The target is the phosphocarrier protein HPr of the phosphotransferase system, from Thermosulfurimonas.

Target sequence: MKIEEEIEIKGRLGLHARPAAKLAKALNGLKAQVLIGRGEKLVDARSILDVLTLAASAGTRLRIVAEGEEAEKALNEIKRVLEAYA

Starting nanobody, numbered sequentially: EVQLLESGGGLVQAGDSLRLSCAASGRTFSIFLMGWFRQAPGKEREFVAAIIPRVRVTYYADSVKGRFTISRDNAKNTVYLQMNSLKPEDTAIYYCAAGLRGIVSSPRDTGQYDYWGQGTQVTVSS

Backbone model:
């Protein structure tokens, strides 16, 4: 199962180290491959350092691609984490 | 540490199809991005198509969209380029390339790729 969605970063500090760490933790153990990015750039959502290279400030629209048995659950976890920092 | 071997090239007529294969060997589990490039005589090497195998995200040059399809065989560490509706302008040496970095920044740029095959000739007669 493959899911793609675009999500806007709304938190004033953007996708900084704290939400990036929470994403990696929330995805731990889920049966899905998850990439996140902008434009043609895509990185592993579980890699905190690679996620930070996106330099996603408030207002940035991020592309999320999830594939696997738990792709929908992974997308929902990403939304939950990002909403907490809105 | 990664070796790439292209096959499937040849001489065909305009309108024909060909399927290129790229077999990867070595440390293949490290491959994050696979691409196809081509180079015609007297021209620079140009991007054709790429795939991120683990999530099946694909990229295409505008000139081949709708005619070419990149795909992979999960079991064989092999990537394919199905080329339909071939034109004389598609005549080139086709190169397979692999990127091992876990970031795709510029899939259209040769600098994104760490390993290259020797190339296979595709010639499309008018």
């Amino acid at each position: 199962m493959k899911i793609e969605e675009e999500i806007e970063i709304k938190g004033r500090l953007g996708l900084h180290a704290r939400p990036a760490a929470k994403l990696a933790k929330a995805l731990n153990g889920l049966k899905a491959q998850v990439l996140i990015g902008r434009g043609e750039k895509l990185v592993d959502a579980r890699s905190i350092l690679d996620v930070l290279t996106l330099a996603a400030s408030a207002g940035t629209r991020l592309r999320i691609v999830a594939e696997g048995e738990e792709a929908e659950k992974a997308l929902n976890e990403i939304k939950r984490v990002l909403e907490a920092y809105a | 540490e990664v070796q790439l071997l292209e096959s499937g090239g040849g001489l065909v007529q305009a309108g024909d199809s060909l399927r290129l294969s790229c077999a990867a060997s070595g440390r293949t589990f490290s491959i994050f991005l696979m691409g196809w490039f081509r180079q015609a005589p007297g021209k620079e090497r140009e991007f054709v198509a790429a795939i991120i195998p683990r999530v099946r995200v694909t990229y295409y040059a505008d000139s081949v969209k709708g005619r070419f399809t990149i795909s992979r065989d999960n079991a064989k560490n092999t990537v394919y380029l199905q080329m339909n509706s071939l034109k004389p302008e598609d005549t080139a040496i086709y190169y397979c390339a692999a990127g091992l970095r876990g970031i795709v920044s510029s899939p259209r740029d040769t600098g994104q790729y760490d390993y290259w095959g020797q190339g296979t000739q595709v010639t499309v007669s008018s």

All structures and binding outcomes here are computed, and none has been tested by experiment.

Round 1. Does V57F, in the binder's CDR2, leave binding unchanged?

Prediction: Yes, modelled binding is about the same, and the starting design remains the running best. V57 rests against L42 and V65 on the target's strands. The larger phenylalanine keeps both contacts and also reaches target E4 and R63, but covering more surface brings no clear benefit in this design.

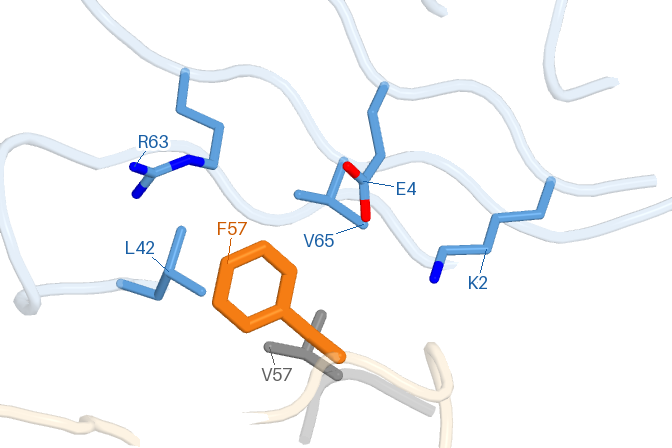
V57F beside target K2, E4, L42, R63 and V65, with the old side chain in gray, the new one in orange and the target's residues in blue. Throughout, dashed lines are the polar contacts of just the one model drawn; the text goes by what most predictions agree on, which may be fewer bonds.

Round 2. Should we expect S105E, in CDR3, to leave binding intact or change it?

Prediction: Change it, for the better in the model, so E105 is carried forward. S105 only grazes target K41, whereas glutamate lies against the lysine and forms a salt bridge with it. The added reach and complementary charge probably account for the gain.

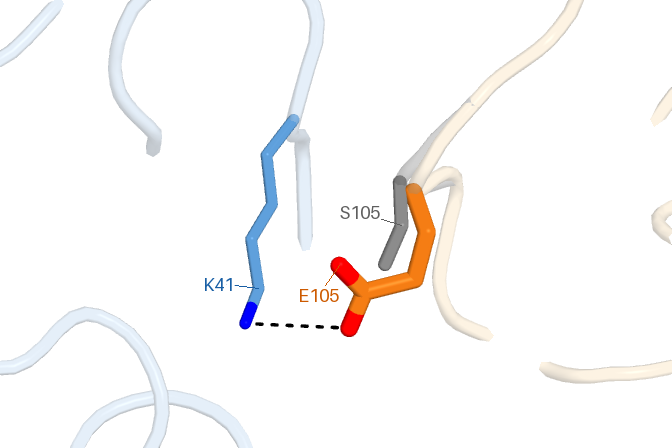
S105E beside target K41.

Round 3. Would you keep or drop a variant combining R56D and V57F in CDR2 with I103K in CDR3?

Prediction: Drop it; predicted binding suffers badly. In the running best, R56 makes a backbone hydrogen bond to target K2 and a salt bridge with target E67. V57 touches target L42 and V65, and I103 touches target V43 and D50. The variant reverses one charge, adds another and introduces a ring. It cannot be placed reliably on the target, and no single substitution can be blamed.

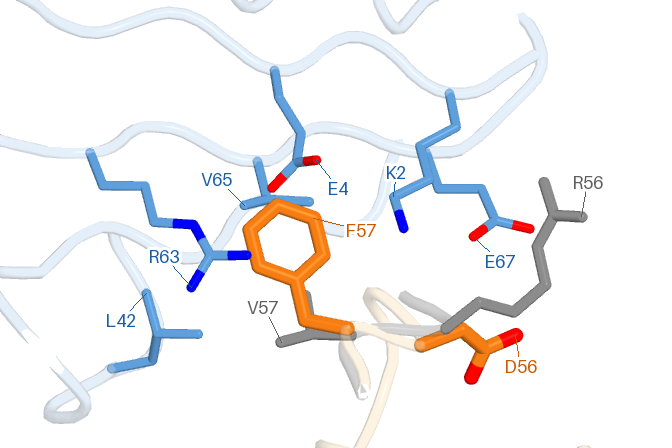
V57F and R56D, overlaid on the earlier design's pose, with target K2, E4, L42, R63, V65 and E67.

Round 4. Does E105W, in CDR3, leave binding unchanged?

Prediction: No, computed binding falls steeply, and E105 stays. Tryptophan cannot replace the salt bridge to target K41, and the variant has no dependable bound arrangement. Serine also lacked that bridge yet allowed a complex, so the bulk of the ring is probably part of the problem.

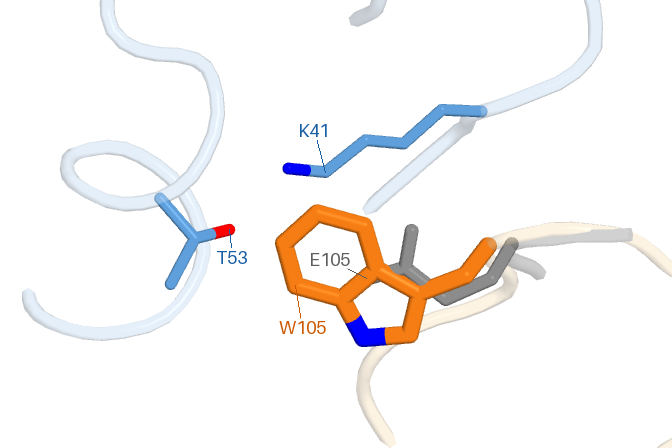
E105W beside target K41 and T53.

Round 5. Should we expect R54S, in CDR2, to preserve binding or alter it?

Prediction: Preserve it; predicted binding hardly moves, and the running best retains R54. Arginine and serine both contact target Q33. This suggests that neither the length nor the positive charge of arginine contributes much here.

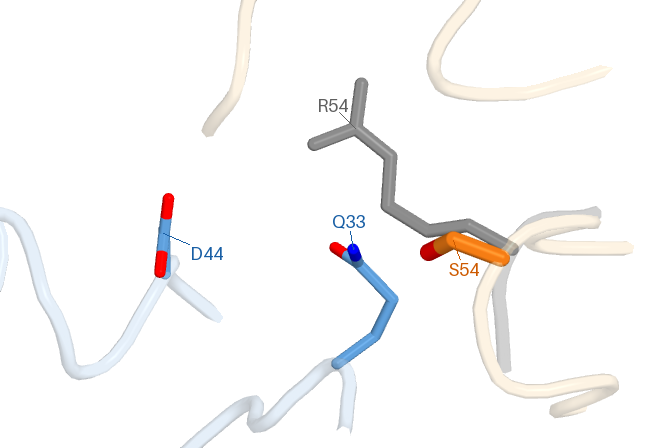
R54S beside target Q33 and D44.

Round 6. Would you keep or drop V57F when it is made alone in the design carrying E105?

Prediction: Keep it; modelled binding improves, and F57 joins the running best. As in round 1, the ring adds target E4 and R63 to valine's contacts with L42 and V65. Nearby, binder V55 loses a backbone hydrogen bond to target K2.

An aromatic ring plausibly suits this patch because it can cover both hydrophobic residues and the carbon stems of their charged neighbours. Yet the same contacts gave no gain alongside S105, and they do not explain why the background matters.

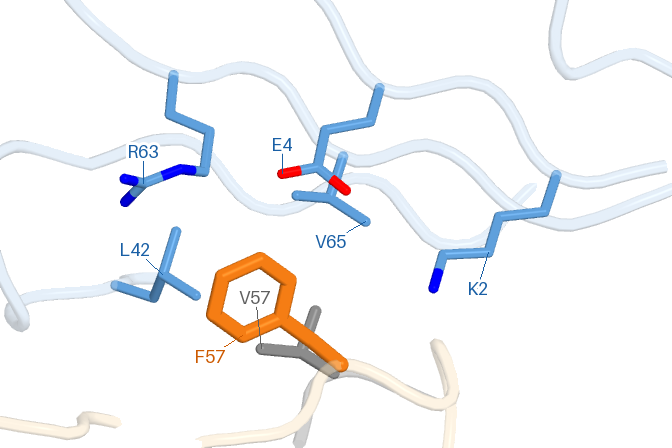
V57F among target K2, E4, L42, R63 and V65.

Round 7. Do V55F, R56Y and F57N, made together in CDR2, leave binding unchanged?

Prediction: No, expected binding drops sharply, and the variant is set aside. In the running best, V55 sits against target Q33, L35, V65 and E67, R56 pairs with target E67, and F57 covers the patch around target L42. The variant yields no trustworthy complex. Crowding at binder position 55, loss of charge at 56 and a small polar group at 57 are all possible causes, which this round cannot separate.

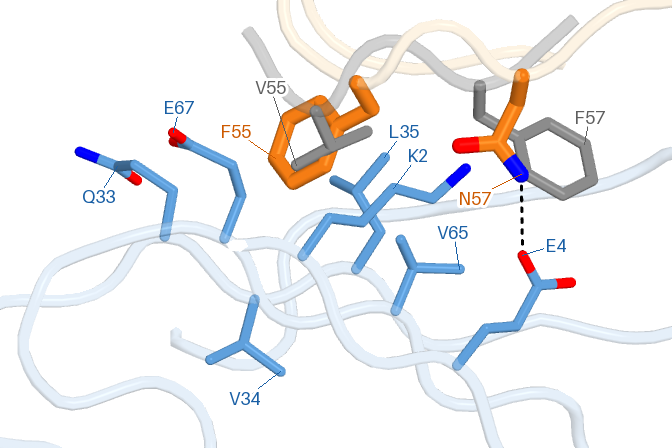
V55F and F57N with target K2, E4, Q33, V34, L35, V65 and E67.

Round 8. Should we expect F57I to leave binding intact or change it?

Prediction: Change it, for the worse in the model, so F57 stays. Isoleucine touches target L42 and V65, as valine did, but gives up E4 and R63. Binder V55 also loses contact with target E67. Hydrophobic character alone seems insufficient to match the reach of the ring in this background.

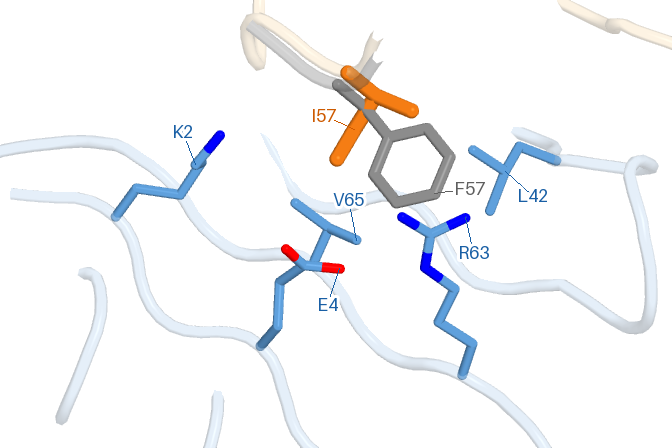
F57I among target K2, E4, L42, R63 and V65.

Round 9. Would you keep the CDR3 variant G102L or drop it?

Prediction: Drop it; computed binding weakens. G102 lightly brushes target V43, D44 and D50, while leucine, despite its size, only skims D44. A salt bridge appears between binder R72 and target E67 but does not make up the difference. Glycine may permit a loop shape or a close approach that leucine hinders.

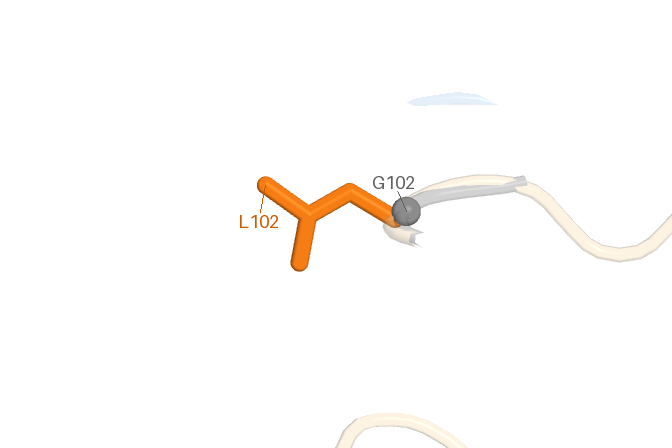
G102L, with no target residue near enough to be drawn.

Round 10. Does combining R56D in CDR2 with L100I and I103K in CDR3 leave binding unchanged?

Prediction: No, predicted binding goes up, and all three substitutions enter the running best. I103 lay against target K41 and V43; K103 keeps the V43 contact and forms a salt bridge with D50 on a target helix. Lysine plausibly suits this spot by offering a carbon chain to the valine and a positive tip to the aspartate. D56 retains the backbone hydrogen bond to target K2 but loses arginine's packing and salt bridge with E67. Binder V55 also loses contact with target Q33.

Neither L100 nor I100 touches the target steadily, yet L100I is all that separates this design from the round 3 variant. It therefore appears to matter in this combination, perhaps by shaping CDR3, though the contacts do not explain how.

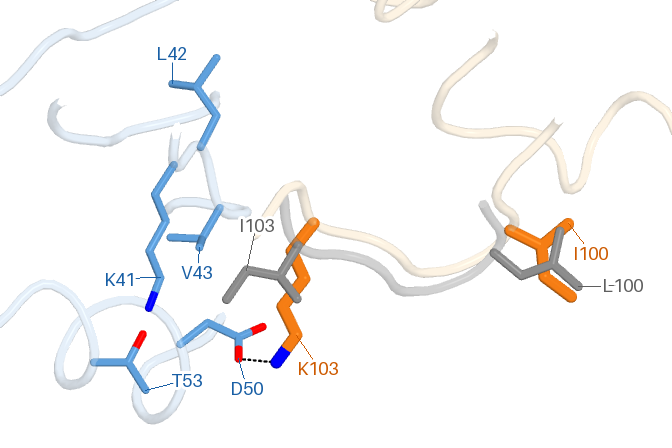
I103K and L100I with target K41, L42, V43, D50 and T53.

Round 11. Should we expect Y59H, in CDR2, to preserve binding or alter it?

Prediction: Alter it, with a large loss in modelled binding, so Y59 stays. The tyrosine lies against target E40 and hydrogen bonds to its backbone. With histidine, the binder finds no reliable placement. Histidine can form hydrogen bonds too, but it is shorter and may be unable to span the same gap.

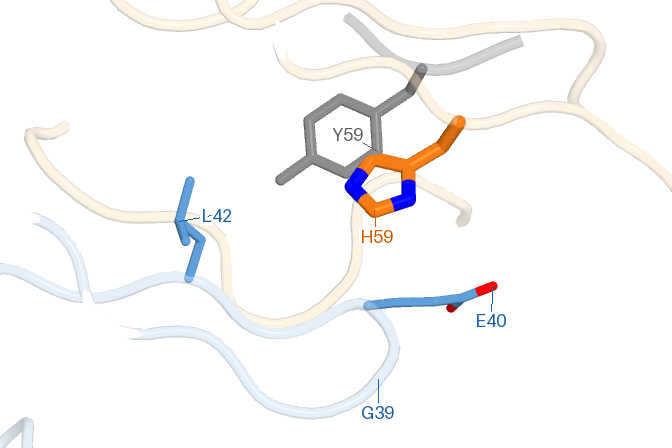
Y59H beside target G39, E40 and L42.

Round 12. Would you keep or drop a variant with F32L in CDR1 plus V104L and P107Q in CDR3?

Prediction: Drop it; binding is expected to be far weaker. In the running best, F32 leans on target L35, V104 shares a backbone-to-backbone hydrogen bond with target L42, and P107 rests on target E40. The variant's placement is too uncertain to show which contacts survive, and this round alone cannot divide the loss among the substitutions.

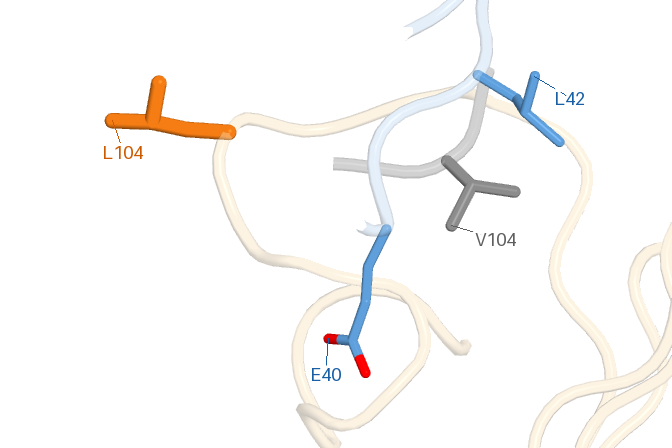
V104L, overlaid on the earlier design's pose, with target E40 and L42.

Round 13. Does V55L, in CDR2, leave binding unchanged?

Prediction: No, computed binding goes down, and V55 stays. Leucine touches the same target residues as valine, L35, V65 and E67, but its neighbours are disturbed. Binder I52 loses contact with target L35 and L42, and binder D56 loses its backbone hydrogen bond to target K2. A new salt bridge from binder R54 to target E67 does not compensate. The longer side chain may push the loop out of its close fit.

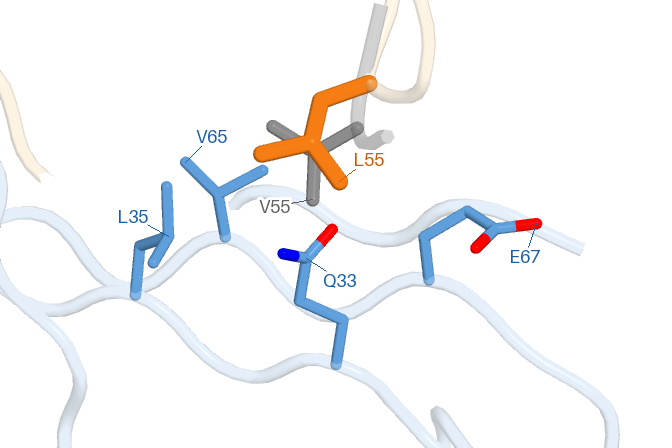
V55L among target Q33, L35, V65 and E67.

Round 14. Should we expect F32L alone to leave binding intact or change it?

Prediction: Change it; predicted binding is much worse, so F32 stays. Phenylalanine meets target L35, whereas leucine makes no lasting contact with the target. The ring's reach and broad face seem necessary for this hydrophobic contact.

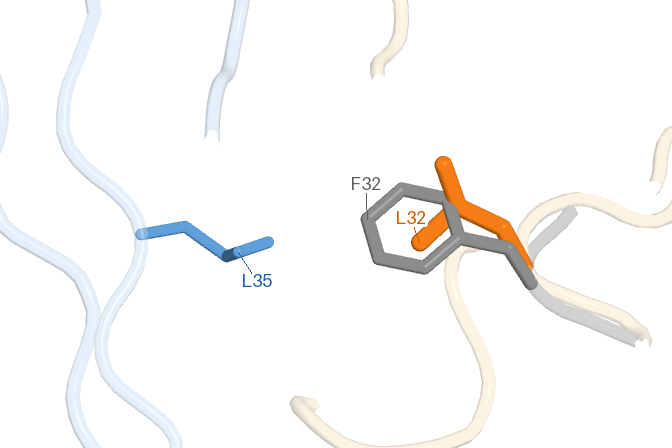
F32L beside target L35.

Round 15. Would you keep or drop V104L on its own?

Prediction: Drop it; modelled binding suffers severely. V104 pairs its backbone with that of target L42, and the leucine variant gives no credible complex. Leucine has the same backbone groups, so the effect is probably indirect: compact, β-branched valine may favor the extended shape needed for pairing, or simply fit better. F32L and V104L each suffice for a large loss like that in round 12, leaving the effect of P107Q unknown.

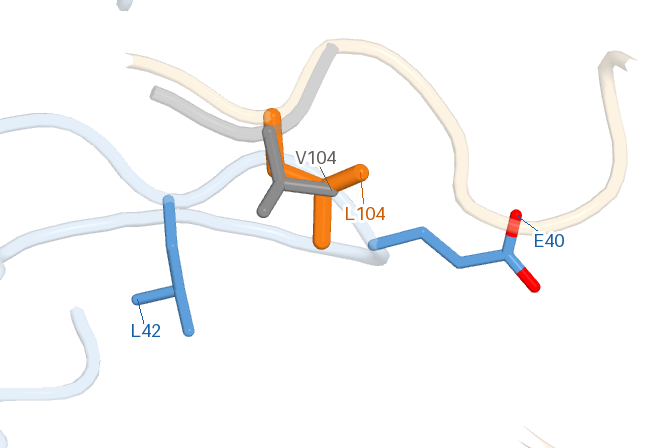
V104L beside target E40 and L42.

Round 16. Does combining D56F and Y59H in CDR2 with S106R in CDR3 leave binding unchanged?

Prediction: No, expected binding falls a long way, and the running best stands. Beforehand, D56 makes its backbone hydrogen bond to target K2, Y59 holds target E40, and S106 only just reaches that same glutamate. The variant cannot be positioned with confidence. Y59H was highly damaging alone and could account for the result, so little can be concluded about D56F or S106R.

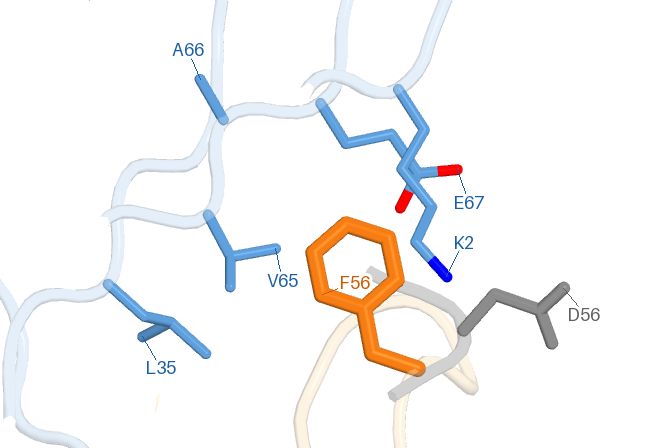
D56F with target K2, L35, V65, A66 and E67.

The best design overall comes from round 10 and carries R56D, V57F, L100I, I103K and S105E. Its predicted binding is far better than that of the starting nanobody, and its interface is modelled with moderate confidence.

Final sequence: EVQLLESGGGLVQAGDSLRLSCAASGRTFSIFLMGWFRQAPGKEREFVAAIIPRVDFTYYADSVKGRFTISRDNAKNTVYLQMNSLKPEDTAIYYCAAGIRGKVESPRDTGQYDYWGQGTQVTVSS

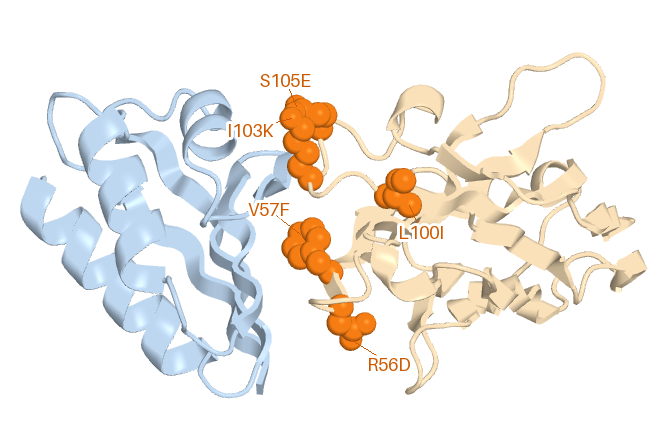
The whole final complex, with the target in pale blue, the binder in pale orange and the side chains that differ from the start as orange spheres.

Against this target, the predictions favor closely fitted hydrophobic side chains over the strand residues L35, L42 and V65. The binder supplies these through F32, I52, V55 and F57. Phenylalanine is preferred to leucine at 32, and compact valine to leucine at 55. At 57, phenylalanine outperforms valine and isoleucine once E105 is present.

Around that patch, the predictions favor keeping binder Y59 and V104, which hydrogen bond to the backbone of target E40 and L42 respectively. They also favor complementary charges, most clearly binder E105 against target K41. Binder K103 pairs with target D50, though it is supported only together with D56 and I100, and binder R108 pairs with target E40 but was never varied. Binder position 54 accepts serine as readily as arginine.

The substitutions to avoid on this evidence are leucine at binder positions 32, 55, 102 or 104, isoleucine at 57, histidine at 59 and tryptophan at 105. Several of these look conservative, which suggests that this surface asks for the right length and shape of side chain as well as the right chemistry.